# Side-chain replacements in a minibinder against an ArsR family regulator

The target is an ArsR family transcriptional regulator from a Candidatus Bathyarchaeota archaeon.

Target sequence: MEIEEVFSSKPRMKILRLVARLGALNVSDIARRIKLNYSTTNQHLKLLEAEGILQQRVYGRIRIYRFNDGAPKAIAVKNLIETWEQNK

Starting 65-residue minibinder: SKEAERVFKALLKEHKKAKSKKEKDKVIEDTLTFAVDAVMAAEDEKTIEEISESGQEYMRIMQNQ

The predicted pose of the binder on its target:
Amino acid sequence: MEIEEVFSSKPRMKILRLVARLGALNVSDIARRIKLNYSTTNQHLKLLEAEGILQQRVYGRIRIYRFNDGAPKAIAVKNLIETWEQNK
Amino acid sequence: SKEAERVFKALLKEHKKAKSKKEKDKVIEDTLTFAVDAVMAAEDEKTIEEISESGQEYMRIMQNQ
């Protein structure tokens, strides 16, 4: 189950929608809001960072994830989500 | 991409067949999910842009019906 959740598209989509709506969030906030454990949430965030969709910013011990607005894939994903959210 | 366009067209057909708001909303969400997956699988900027623009247009069509 936990391994299945790491490779599932559902947590990935929940993360992307959340970050698109709120701009930037730390790992703990994301995990709480999508109701997934910290470790699995962090694995999804690292995959999204490796794909160039999200980027990590570090302020001391706080790690925040936001969209990588310089990457074409990130822009495209963000635009798709924003279109969906605006007419929901 | 021609393959992505064919899938978007099939999803629009499913949206038109759906009879409840709940079912229609599910098709729109599936369209978003497909579009994001397709963008992530694309290997070049032109394909990324084409999929994103097409996905946005199809979702707008569904949302305005």

The site is largely helical. Target residues Met13, Val77, Leu80, Ile81 and Trp84 form a nonpolar patch, bordered by the basic Arg12, Arg17 and Lys73 and the polar Thr83 and Asn87. The binder covers it with helices 2 and 3 and the loop between them.

All structures and binding effects described here come from computation, not experiment. Each candidate is made from, and compared with, the best design so far, called the template.

## The nonpolar patch and its borders

With M40E and I48Y, the predicted association with the target deteriorates sharply. In the template, binder Met40 lies against target Arg12 and Ile53 and makes a backbone hydrogen bond to Lys73, which binder Ile48 also touches. The candidate docks differently, and neither new residue holds a contact. Either the added charge or the bulky ring could be responsible.

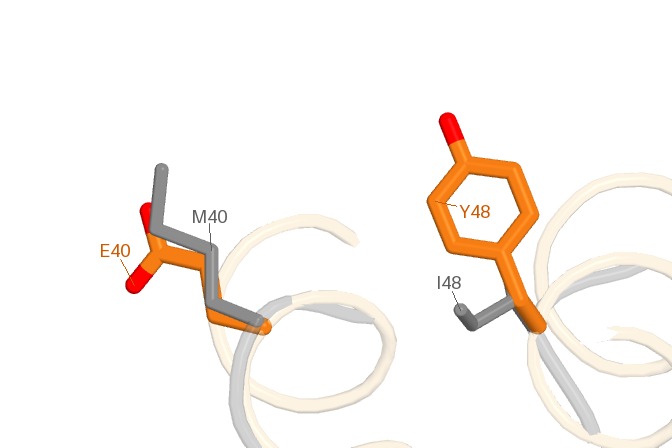
Close-up of M40E and I48Y, with old side chains gray and new ones orange; target residues, in views that include them, are blue. Each close-up shows one of several predicted models, with close polar atoms joined by dashes; the description keeps to bonds found in a majority of the models.

What L32F, A35V and S52Q do together is greatly reduce modelled binding. Binder Leu32 normally sits among target Met13, Leu80, Ile81 and Trp84, while Ala35 meets target Leu80 and Ser52 hydrogen-bonds to the backbone of target Ala76. The pose changes and these contacts disappear. Every replacement adds volume, which suggests crowding.

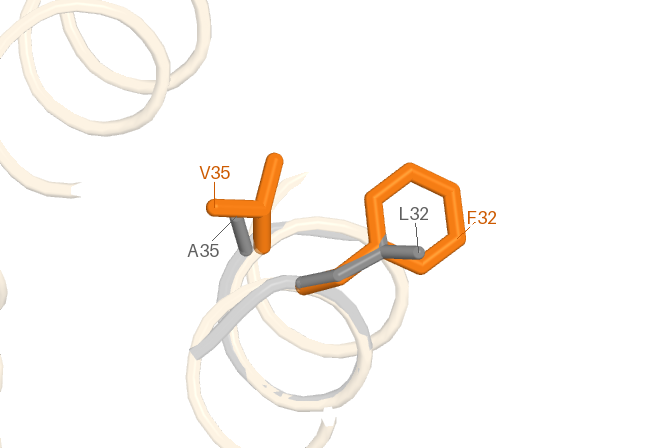
Binder replacements L32F and A35V.

In the V36T, Q63D mutant, computed binding is greatly diminished. Binder Val36 ordinarily touches target Met13, Val77 and Leu80, and Gln63 hydrogen-bonds to target Asn87 and the Trp84 backbone. The candidate cannot be placed reliably. Threonine would put a hydroxyl into nonpolar surroundings, a plausible cost that cannot be separated from that of the aspartate.

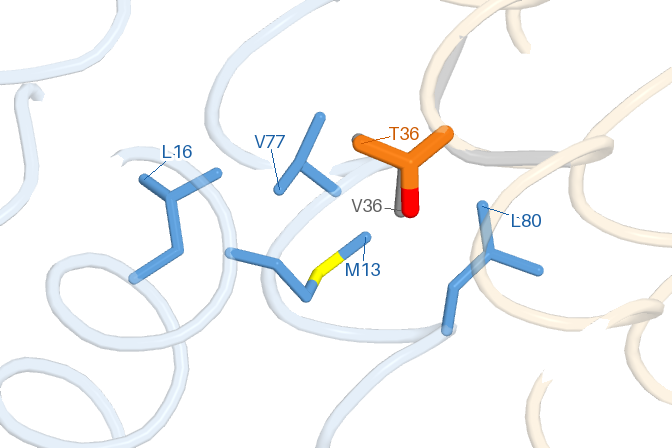
V36T overlaid on the template's pose, with target Met13, Leu16, Val77 and Leu80.

Against the target, the G55A form is predicted to perform worse than the template. Glycine and alanine at this helix 3 position both merely graze target Leu80. Elsewhere, however, binder Val36 loses its packing against Leu80, and target Ala76 loses its contact with binder Val39 and its hydrogen bond from Ser52. The added methyl may shift how the helices sit.

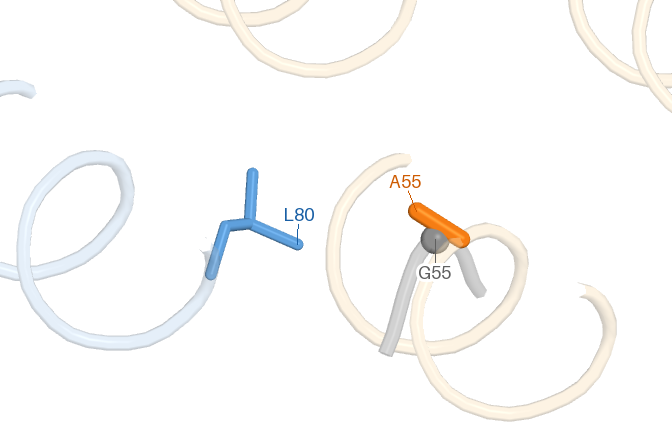
G55A beside target Leu80.

Compared with the template, the V39F, E45Q, Q63D candidate is expected to bind more weakly. Binder Val39 originally rests on target Lys73 and Ala76, Glu45 on target Pro72, and Gln63 on target Asn87. The binder now adopts another orientation, in which none of these positions has a lasting partner. Phenylalanine may be too large for the valine's place, but its effect is not isolated.

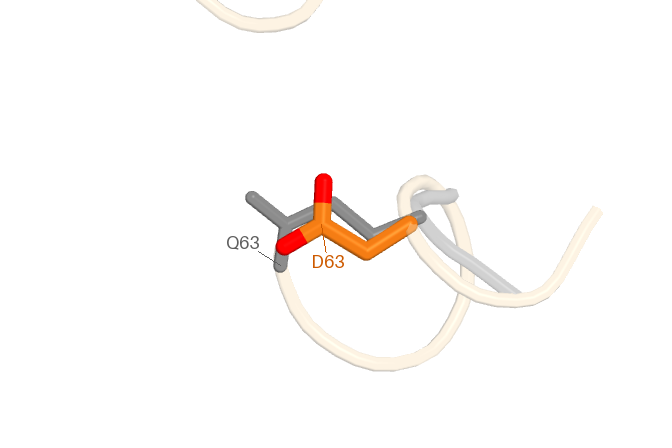
Binder replacement Q63D.

With V36L, the predicted association seems to hold, and the template stays unchanged. Leucine keeps the valine's nonpolar partners and also reaches target Phe7. Binder Met40 trades packing against target Arg12 for Phe7 and Lys73, while the salt bridges from binder Glu29 to target Arg17 and from binder Asp37 to target Arg12 are lost. Gains in packing may roughly offset the lost charge pairs.

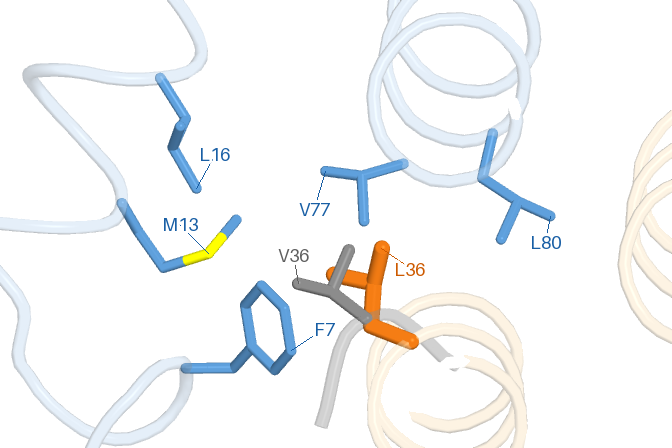
V36L among target Phe7, Met13, Leu16, Val77 and Leu80.

## The connecting loop and helix 3

What A42F does is boost predicted binding, and this candidate becomes the template. The loop residue makes a backbone hydrogen bond to target Lys73 both before and after, and the ring adds no target contact. The gains lie elsewhere: binder Glu43 forms a salt bridge with Lys73, and binder Ser52 meets target Leu80. The benefit therefore appears indirect, perhaps arising from the loop's conformation.

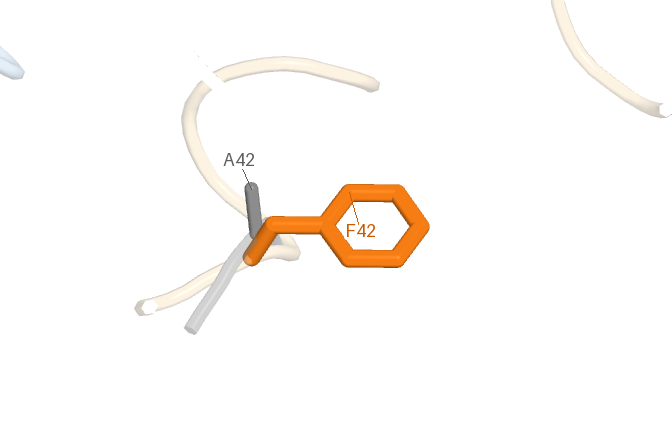
Binder replacement A42F.

For the M40Y, Q56N, M59K mutant, modelled binding is severely diminished. In the template, Met40 engages the target around Ile53; Gln56 lies along target Asn79, Leu80 and Thr83, hydrogen-bonding to the last; and Met59 covers target Leu80, Thr83 and Trp84. No dependable arrangement emerges for the candidate. A rigid ring at 40 and a charge beside the nonpolar patch at 59 are both possible causes.

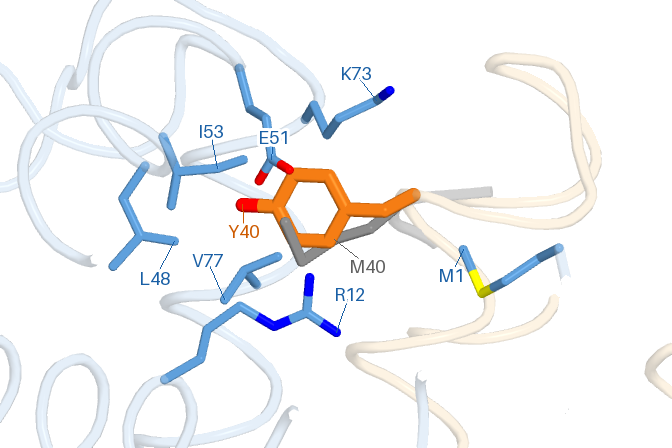
M40Y overlaid on the template's pose, with target Met1, Arg12, Leu48, Glu51, Ile53, Lys73 and Val77.

The M59L, Q63A form is computed to perform better than the template, and both replacements are carried forward. Locally, contact decreases: Leu59 only brushes target Leu80 and Thr83, and Ala63 touches target Asn87 without the glutamine's hydrogen bonds. On helix 2, Thr33 loses its packing against target Met13, but Ile28 now packs against target Trp84 and Glu29 hydrogen-bonds to it. Shorter side chains on helix 3 may let helix 2 engage the tryptophan.

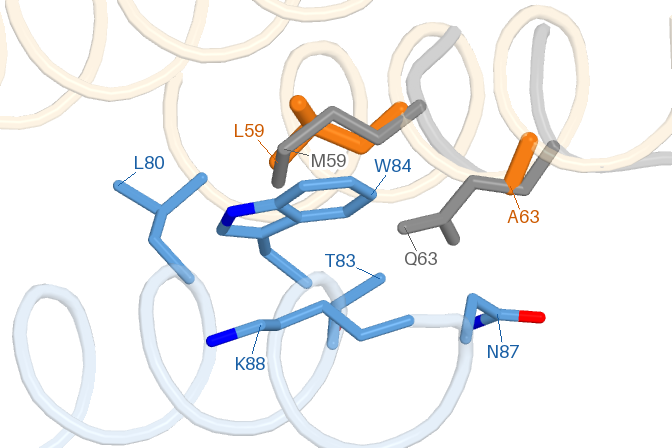
M59L and Q63A with target Leu80, Thr83, Trp84, Asn87 and Lys88.

## Around target Met13 and Trp84

Set against this template, the L32I, E45N candidate is predicted to bind far more weakly. The replacements affect Leu32 in the nonpolar patch and Glu45 beside target Pro72, and the resulting complex is too uncertain for contacts to be assigned. Isoleucine is as hydrophobic as leucine but branches nearer the backbone, so shape may matter here, although E45N could also contribute.

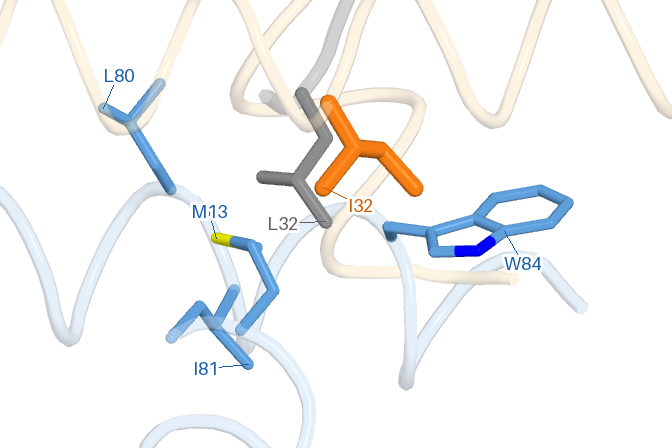
L32I overlaid on the template's pose, with target Met13, Leu80, Ile81 and Trp84.

With I28L and E29K, the modelled association deteriorates markedly. The binder moves to a different pose, both positions lose target Trp84, and the salt bridge to target Arg17 is gone. Lysine would face that arginine with a like charge, making repulsion a reasonable, though unproven, explanation.

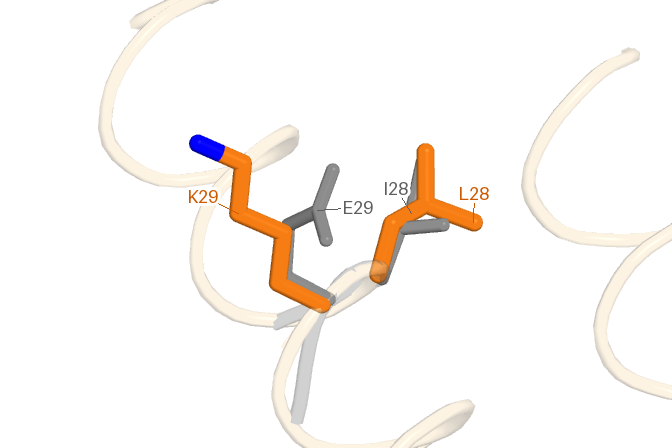
Binder replacements I28L and E29K.

The effect of E29Y, T47V and Q56V is to reduce computed binding greatly. They remove the glutamate that pairs with target Arg17 and the glutamine that hydrogen-bonds to target Thr83, whereas Thr47, on helix 3, has no consistent target partner to lose. Without a trustworthy placement of the candidate, the contacts cannot identify the cause.

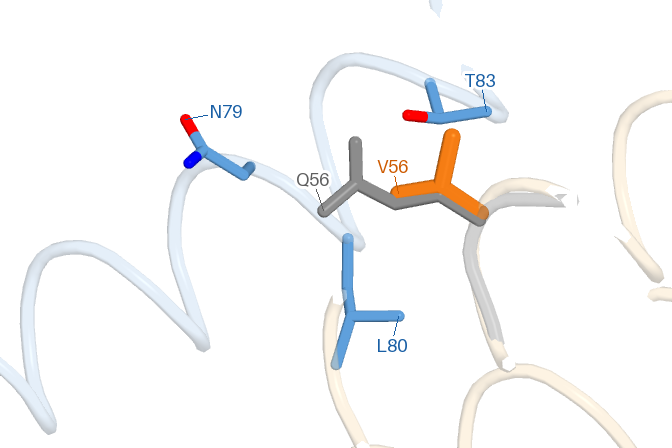
Q56V overlaid on the template's pose, with target Asn79, Leu80 and Thr83.

In the L32V, R60K mutant, predicted binding is much diminished. Val32 keeps none of the leucine's contacts, and Lys60 lacks even the arginine's glancing approach to target Thr83 and Asn87. Binder Ile28 and Glu29 also let go of target Trp84, and the bridge to Arg17 breaks. Since Arg60 is peripheral, shortening residue 32 is the likelier cause.

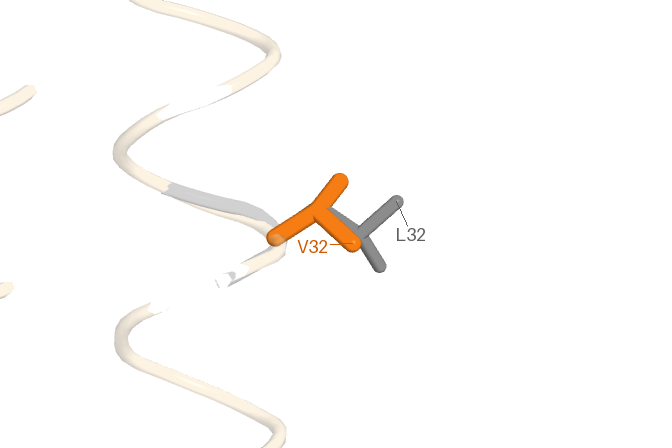
Binder replacement L32V.

Against the target, the E29Y, F42A, Q56V form is predicted to perform better than the template, which it replaces. Tyr29 lies against target Met13, Arg17 and Trp84 and hydrogen-bonds to Arg17, its ring and hydroxyl suiting a partly nonpolar, partly charged edge. The restored Ala42 keeps the backbone bond to target Lys73, and Val56 retains only packing against target Thr83.

Elsewhere, binder Val39 gains packing with target Lys73, and Leu59 with target Thr83 and Trp84, while the binder gives up the Ile28 contact, the Glu43 salt bridge and the Ser52 hydrogen bond. The same E29Y and Q56V fare badly alongside Val47 and Phe42, so their value appears to depend on one or both of those positions.

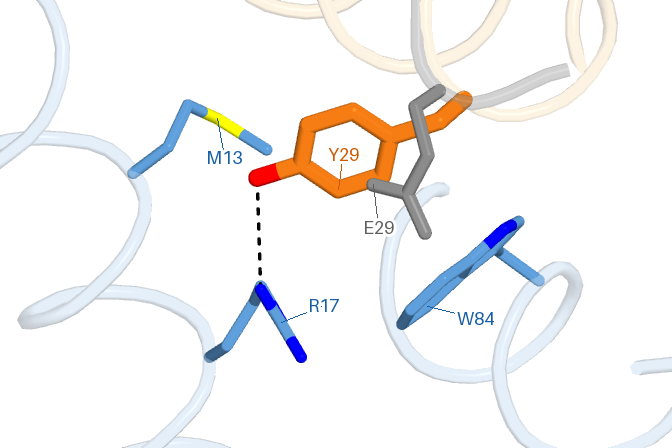
E29Y with target Met13, Arg17 and Trp84.

## Facing target Ala76 and Leu80

Relative to the new template, the A35S candidate is expected to bind far more weakly. Both alanine and serine at this helix 2 position touch target Leu80, so the contacts do not explain the loss. Burying a hydroxyl against leucine may be costly, and serine also favors helices less than alanine does.

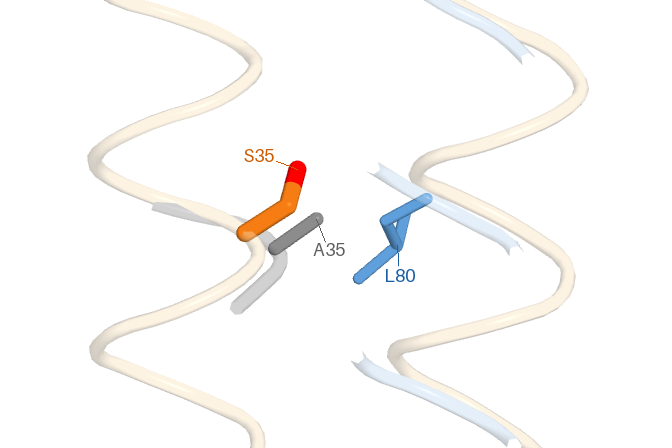
A35S beside target Leu80.

With T33F and S52R, the computed association deteriorates steeply. In the template, binder Thr33 skims target Met13 and Ser52 fits against target Ala76. The candidate sits differently, with Phe33 just reaching target Tyr59 and Arg52 finding no stable partner. As with the earlier glutamine at 52, a long side chain may not fit, though neither is tested alone.

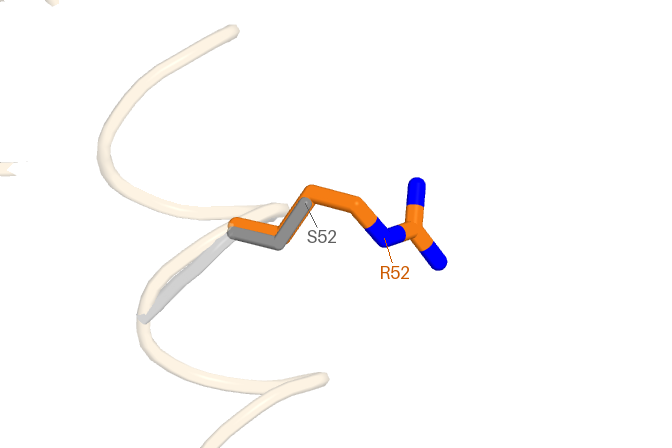
Binder replacement S52R.

## The interface as a whole

The best design carries E29Y, Q56V, M59L and Q63A, with position 42 returned to alanine. Its interface is modelled with confidence, and its predicted binding is far better than that of the starting design.

Final sequence: SKEAERVFKALLKEHKKAKSKKEKDKVIYDTLTFAVDAVMAAEDEKTIEEISESGVEYLRIMANQ

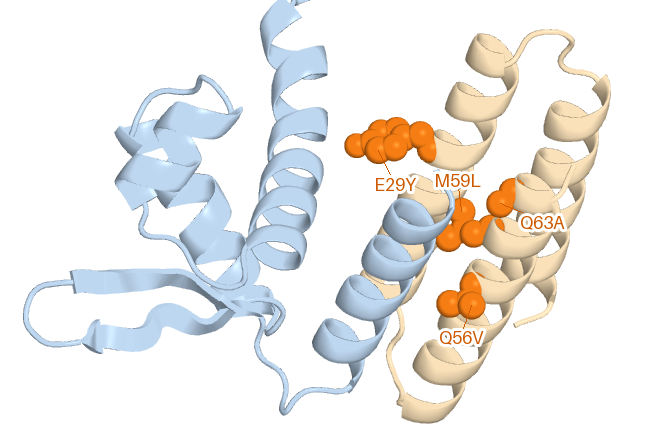
The final complex, with the target pale blue, the binder pale orange and side chains that differ from the start as orange spheres.

The predictions favor a nonpolar face on binder helix 2, fitted closely to the patch around target Met13 and Leu80: leucine at 32, alanine at 35, and valine or leucine at 36. Toward the loop, they favor keeping binder Val39, Met40, Glu45 and Ile48 around target Pro72 and Lys73, backbone hydrogen bonds from positions 40 and 42, and the acidic Asp37 opposite target Arg12. Binder position 52, facing target Ala76, is probably best kept small. Around target Thr83, Trp84 and Asn87, the preferred combination is Tyr29 with the nonpolar Val56, Leu59 and Ala63.

The predictions disfavor serine at binder position 35 and, less strongly, alanine at 55, each tested alone. Combined replacements suggest, with less certainty, avoiding a reshaped side chain at 32, polarity at 36, positive charge at 29 or 59, aspartate at 63, a charge or ring at 40, and added bulk at 39, 48 or 52.